The surface this binder covers is a patchwork of loops and strands, bordered by helical turns and rich in charged and polar side chains. It belongs to a YhcH/YjgK/YiaL family protein from Paenibacillus. The binder, a helical miniprotein of 84 residues, meets it mainly with helices 2 and 3 and the start of helix 4.

Target sequence: MIFSDLATWELEKALYPKALNRGLEYIRSTDFSTMAPGKHDIEGDLMFVMVQEPTTQSWEKQRPESHQTYIDIQYLIEGEELIKVARLTSEAVISEEDFASRDIAFYKTTSVESSILLLPGNFTVFYPSDIHRPVCSVKEGQKIKKVVIKIHKSLLEL

Starting binder: RPLTEEELAILFDEEDEYFSDAVRLAIGHLDASGRASGDAAEQFEYFITNYEQHLSREAYRIIERLSEAQMAEVWRGLVAQARR

Every structure and binding outcome here comes from computational prediction, with nothing measured. Each variant mutates the working design, the best binder so far, and is compared with it.

## Variant 1: Tyr18, Glu52 and Leu55

Does the Tyr18Trp/Glu52Tyr/Leu55Asn variant lose affinity for the target?

Prediction: Yes, a great deal. In the starting binder, Tyr18 rests against target Lys61 and Arg63, while Glu52 and Leu55 make backbone hydrogen bonds to target Arg102. The variant has no reliable bound structure. New side chains may disturb that backbone's placement, but no single mutation can be blamed.

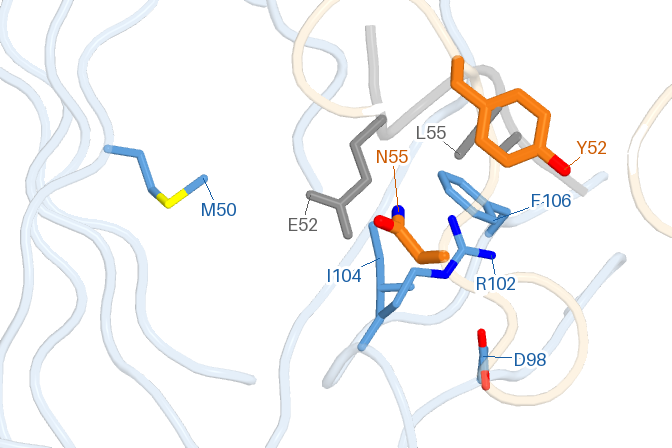
Leu55Asn and Glu52Tyr are laid onto the earlier design's pose, with old side chains gray, new ones orange, and target residues, including Asp98, Arg102 and Phe106, blue. Throughout, dashed lines are the polar contacts of just the one model drawn; only those that persist from model to model count as bonds in the text.

## Variant 2: Gln53

What does Gln53Tyr do to the strength of the complex?

Prediction: It weakens it. This helix 3 position keeps its backbone hydrogen bond to target Arg63 and its contact with Phe106, and now reaches target Ile104. However, binder Tyr46 and Thr49 lose their hydrogen bonds to target Glu53 and Gln52, suggesting that accommodating the ring shifts the helix.

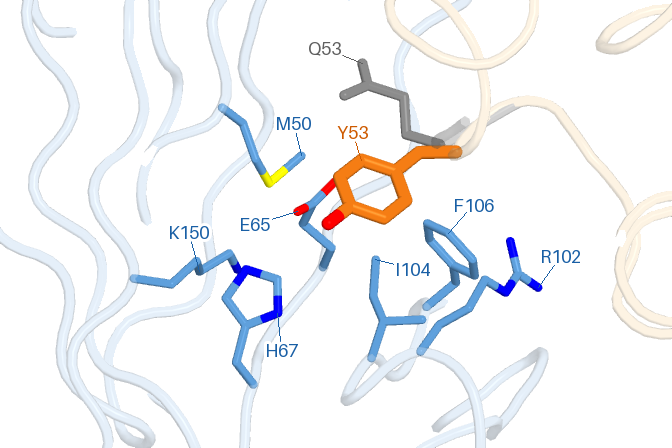
Gln53Tyr is shown with target Glu65, Ile104 and Phe106.

## Variant 3: Thr49, Tyr51 and Ser56

What's the likely effect of Thr49Tyr/Tyr51His/Ser56Asp?

Prediction: Likely a large loss in binding. Binder Thr49 normally lies against target Pro37 and Gly38, and Tyr51 covers target Pro54 while hydrogen bonding to the Thr55 backbone. Binder Ser56 only grazes the surface. The variant cannot be placed with confidence, so crowding at 49 and histidine's shorter reach remain guesses.

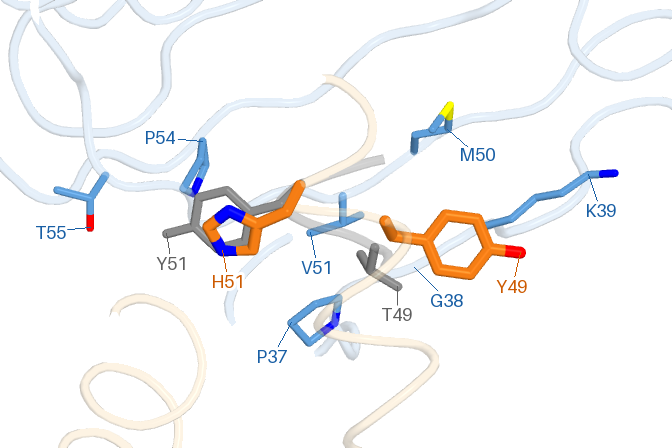
Thr49Tyr and Tyr51His appear with target Pro37, Gly38, Pro54 and Thr55.

## Variant 4: Asn50

Does the Asn50Arg variant lose affinity for the target?

Prediction: Yes, affinity falls sharply. Binder Asn50 fits against target Glu53 and Pro54 and hydrogen bonds to the Glu53 backbone. With arginine, no dependable complex emerges. A nearby glutamate might seem to invite a positive charge, but the site probably needs a short side chain matched to the target's main chain.

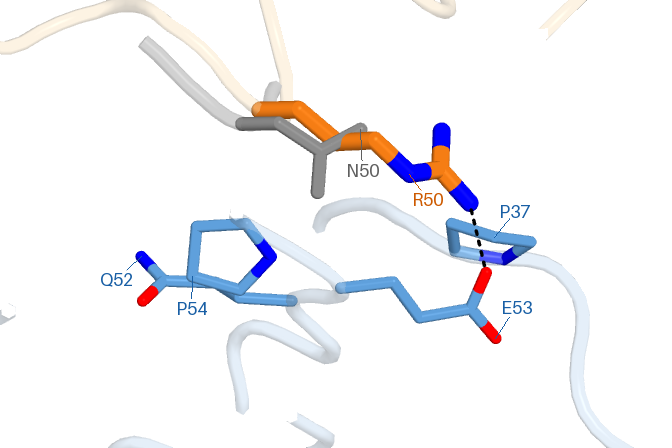
Asn50Arg is shown with target Gln52, Glu53 and Pro54.

## Variant 5: His29

What does His29Gln do to the strength of the complex?

Prediction: It strengthens it greatly. On helix 2, histidine hydrogen bonds to target Lys143 and the backbone of target Glu53. Glutamine lets go of Lys143, keeps the Glu53 bond, and engages both the backbone and side chain of target Thr55. Its flexible amide, a donor and an acceptor at once, seems better matched to this loop. His29Gln enters the working design.

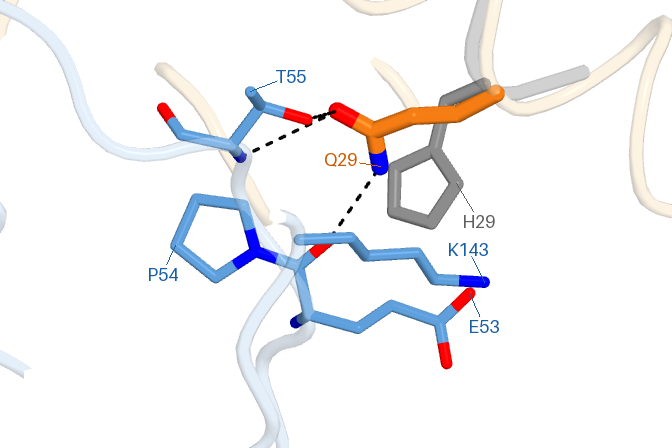
His29Gln appears with target Glu53, Thr55 and Lys143.

## Variant 6: Leu25, Thr49 and Arg57

What's the likely effect of Leu25Phe/Thr49Ile/Arg57Lys?

Prediction: Likely a loss in binding. Each position keeps its target partners: Thr55 and Gln57 for 25, Pro37, Gly38 and Gln52 for 49, and Glu96 and Asp98 for 57. The cost may be indirect, since binder Gln29 loses its bonds to the target backbone and binder Arg35 its salt bridge to target Glu53.

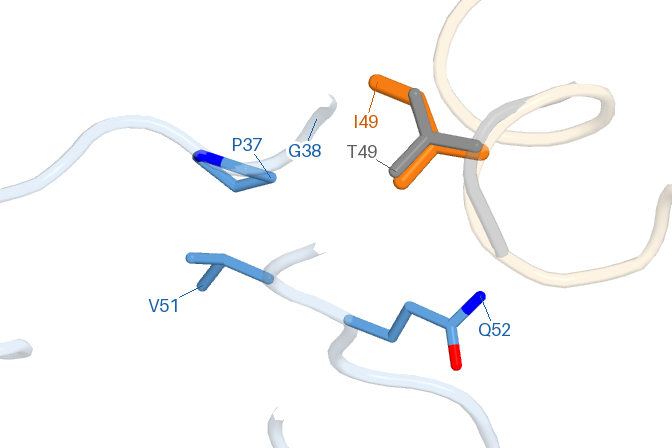
Thr49Ile is shown with target Pro37, Gly38 and Gln52.

## Variant 7: Gln53

Does the Gln53Arg variant lose affinity for the target?

Prediction: No, it gains affinity. Arginine retains glutamine's contacts with target Gln62, Arg63 and Phe106. It adds a salt bridge to target Glu65, a hydrogen bond to the Arg63 backbone and packing against Pro134. Its long, flexible stem plausibly delivers a charge where glutamine falls short. Gln53Arg joins His29Gln in the working design.

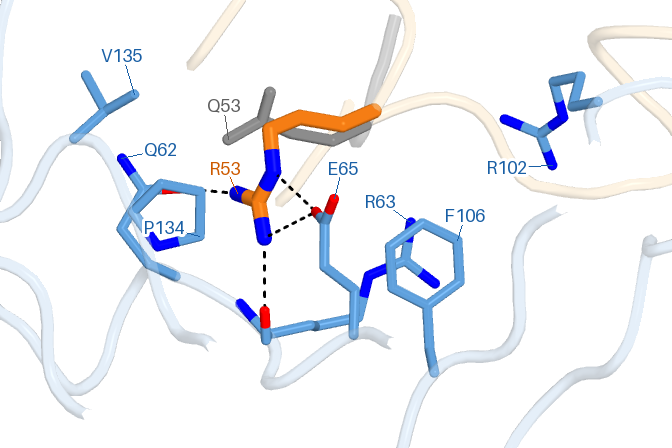
Gln53Arg appears with target Gln62, Arg63, Glu65, Phe106 and Pro134.

## Variant 8: Tyr51, Ser56 and Tyr60

What does Tyr51His/Ser56Ile/Tyr60Gln do to the strength of the complex?

Prediction: It weakens it severely. The mutations replace the tyrosine on target Pro54, the tyrosine on target Ser101 and Arg102, and a peripheral serine, leaving the binding mode uncertain. Lost aromatic packing is a reasonable explanation. Tyr51His also features in variant 3, but never alone.

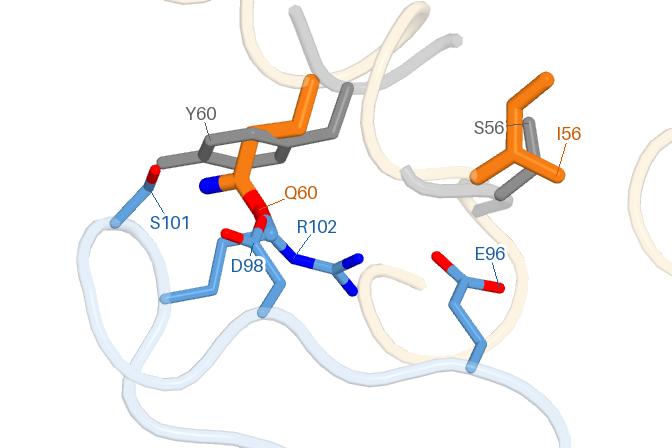
Tyr60Gln and Ser56Ile are shown with target Glu96, Ser101 and Arg102.

## Variant 9: Tyr46, Arg53 and Arg57

What's the likely effect of Tyr46Phe/Arg53Val/Arg57Met?

Prediction: Likely much weaker binding. The binder gives up the hydroxyl that bonds to target Glu53, the salt bridge to target Glu65, and a positive charge beside target Glu96 and Asp98. There is no trustworthy structure to inspect, but depriving these acidic residues of partners is probably costly.

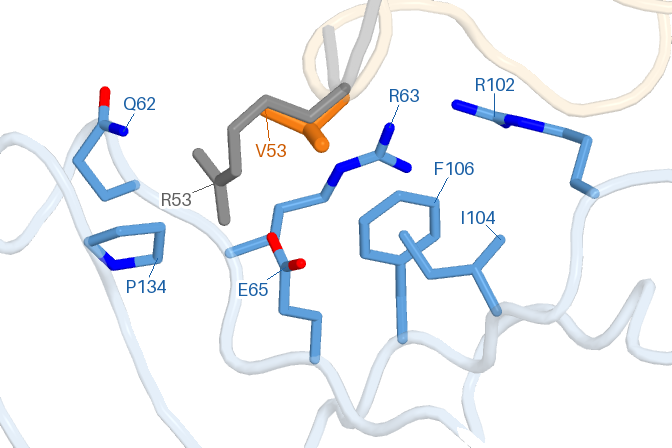
Arg53Val appears with target Gln62, Glu65 and Phe106.

## Variant 10: Thr49

Does the Thr49Asp variant lose affinity for the target?

Prediction: No, affinity is about the same. Aspartate still lies against target Pro37 and Gly38, although the backbone hydrogen bond to target Gln52 disappears. That bond appears dispensable. With no clear gain, the working design keeps threonine.

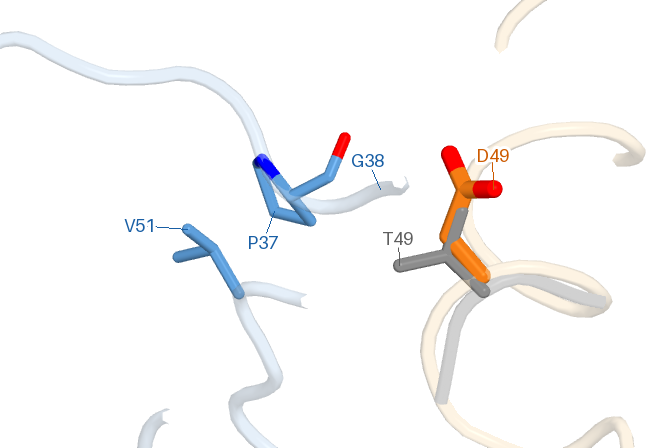
Thr49Asp is shown with target Pro37, Gly38 and Val51.

## Variant 11: Ser33, Phe47 and Thr49

What does Ser33Ala/Phe47Met/Thr49Asp do to the strength of the complex?

Prediction: It strengthens it. Positions 33 and 47 have no lasting target contact before or after, and Asp49 sits as it does in variant 10. Binder Asp21 gains a hydrogen bond to target Gln57, while binder Arg35 loses its salt bridge, so contacts do not readily explain the gain. Since Thr49Asp alone is neutral, the other mutations may help, perhaps through the binder's internal packing. All three are carried forward.

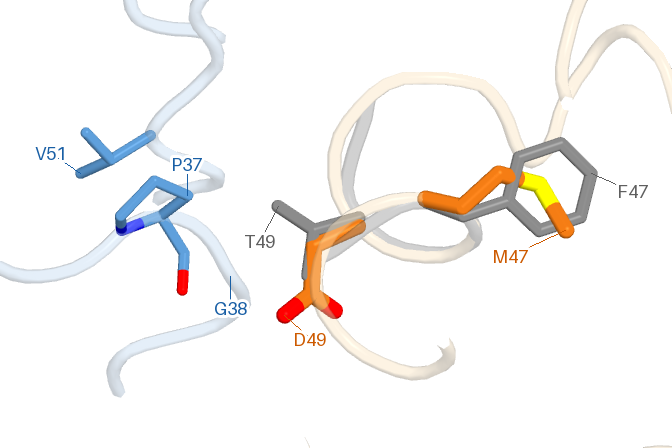
Thr49Asp and Phe47Met appear with target Pro37, Gly38 and Val51.

## Variant 12: Arg53

What's the likely effect of Arg53Trp?

Prediction: Likely no real change. Tryptophan forfeits the salt bridge to target Glu65, but still hydrogen bonds to target Gln62 and spreads across Pro54, Phe106 and Val135. Packing may compensate for charge here. The less successful tyrosine of variant 2 lacks the Gln62 bond, so a ring alone seems insufficient. Arginine stays.

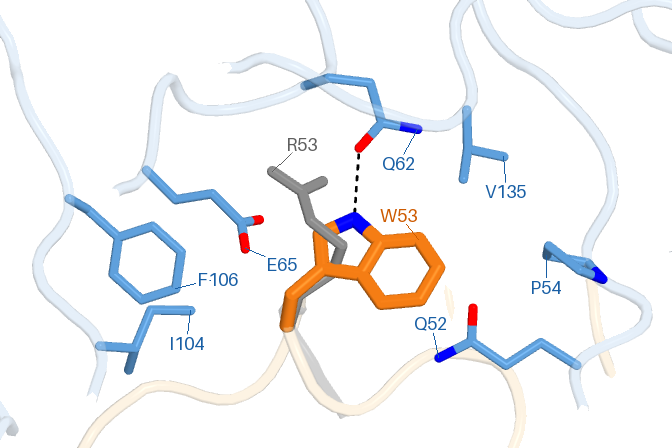
Arg53Trp is shown with target Pro54, Gln62, Phe106 and Val135.

## Variant 13: Asp49

Does the Asp49Asn variant lose affinity for the target?

Prediction: No, affinity is preserved. Asparagine keeps the contact with target Pro37 and Gly38 and adds a hydrogen bond to the Pro37 backbone, without evident benefit. The negative charge seems to matter little, and Asp49 remains in the working design.

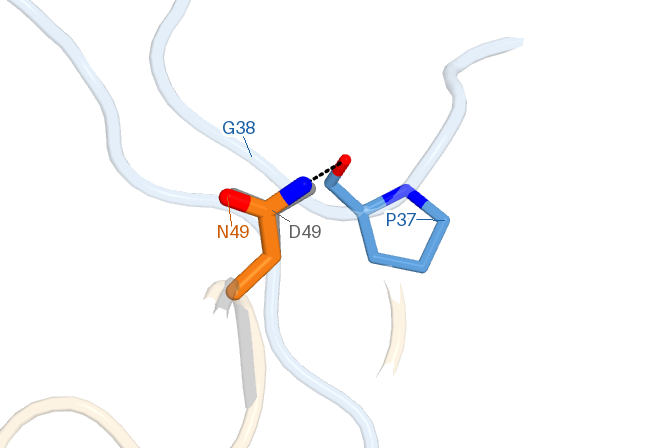
Asp49Asn appears with target Pro37 and Gly38.

## Variant 14: Tyr18

What does Tyr18Arg do to the strength of the complex?

Prediction: Nothing notable. Like tyrosine, arginine leans on target Arg63, although this brings positive charges together. Arginines can stack, and water may screen the repulsion. The mutation is not adopted.

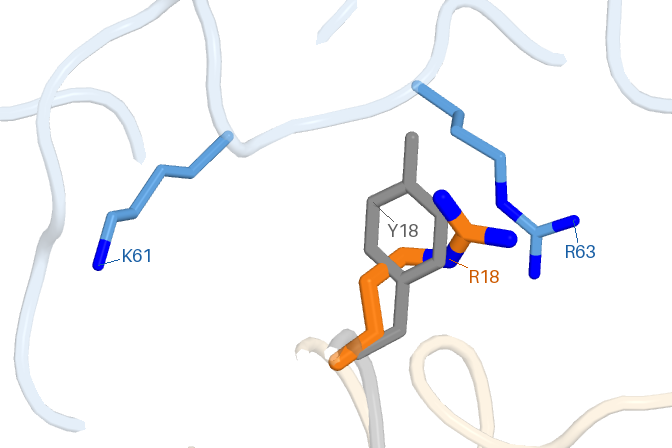
Tyr18Arg is shown with target Lys61 and Arg63.

## Variant 15: Leu25, Tyr46 and Leu55

What's the likely effect of Leu25Gly/Tyr46Arg/Leu55Phe?

Prediction: Likely a steep loss in binding. In the working design, Leu25 covers target Thr55 and Gln57, Tyr46 meets target Pro37 and Glu53, and the Leu55 backbone bonds to target Arg102. The variant finds no convincing docked position. Glycine removes packing and tends to loosen helices, though any of these mutations could contribute.

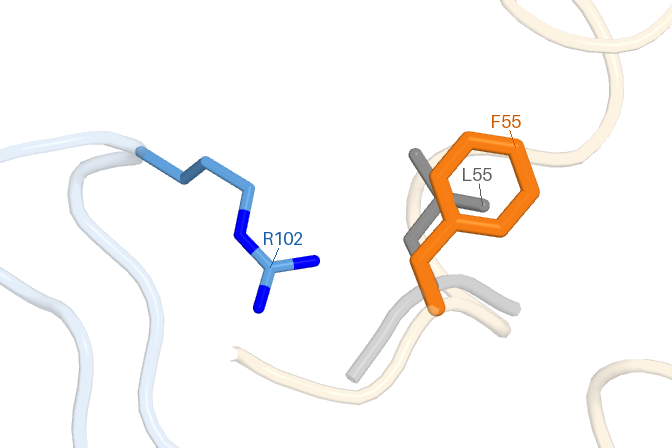
Leu55Phe appears with target Arg102.

## Variant 16: Leu25, Asp49 and His54

Does the Leu25Asp/Asp49Ser/His54Tyr variant lose affinity for the target?

Prediction: Yes, by a wide margin. Asp25 hydrogen bonds to target Thr55 but leaves target Gln57, Ser49 loses touch with target Pro37, and Tyr54 bonds to target Gln62, which histidine only brushes. Meanwhile, binder Gln29 loses its bonds to the backbone of target Glu53 and Thr55. The new hydrogen bonds may come at the expense of more valuable ones.

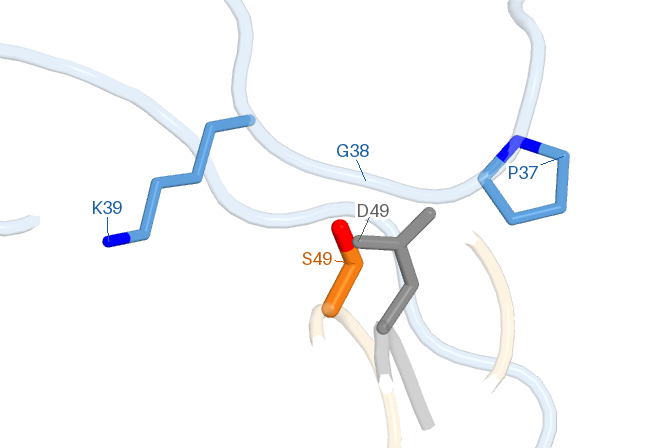
Asp49Ser is shown with target Pro37, Gly38 and Lys39.

## What does this target want from a binder?

The best design is variant 11, which carries His29Gln/Ser33Ala/Phe47Met/Thr49Asp/Gln53Arg and is predicted to bind far better than the starting binder.

Its sequence: RPLTEEELAILFDEEDEYFSDAVRLAIGQLDAAGRASGDAAEQFEYMIDNYERHLSREAYRIIERLSEAQMAEVWRGLVAQARR

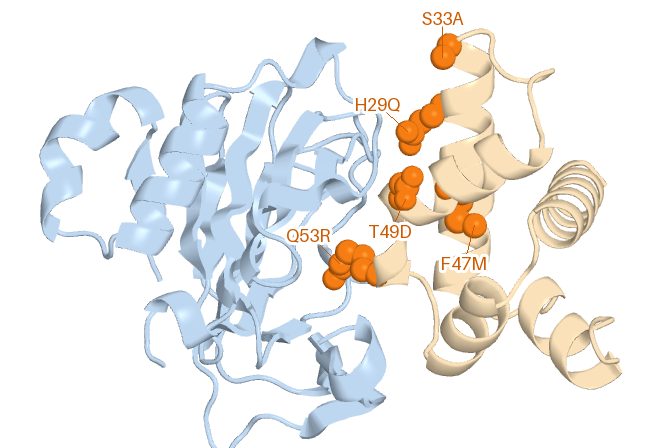
The whole final complex shows the target in pale blue and the binder in pale orange, with side chains that differ from the start as orange spheres.

The predictions favor amides that hydrogen bond to the target loop from Glu53 to Thr55, namely glutamine at binder position 29 and asparagine at 50. At binder position 53 they favor arginine, which reaches target Glu65, although tryptophan does about as well.

Around these, the best design keeps Leu25 and tyrosines 46, 51 and 60 for packing, Asp21 opposite target Lys61, and backbone hydrogen bonds from positions 52, 55 and 57. Their individual importance is less certain, because none is mutated alone. Position 49 accepts threonine, aspartate or asparagine, and position 18 accepts arginine. Ala33 and Met47 accompany a predicted gain without steady target contact.

The predictions argue against arginine at 50, tyrosine at 53, and combinations that strip away the packing side chains or pull Gln29 off the target backbone. A new contact is best judged alongside what it displaces.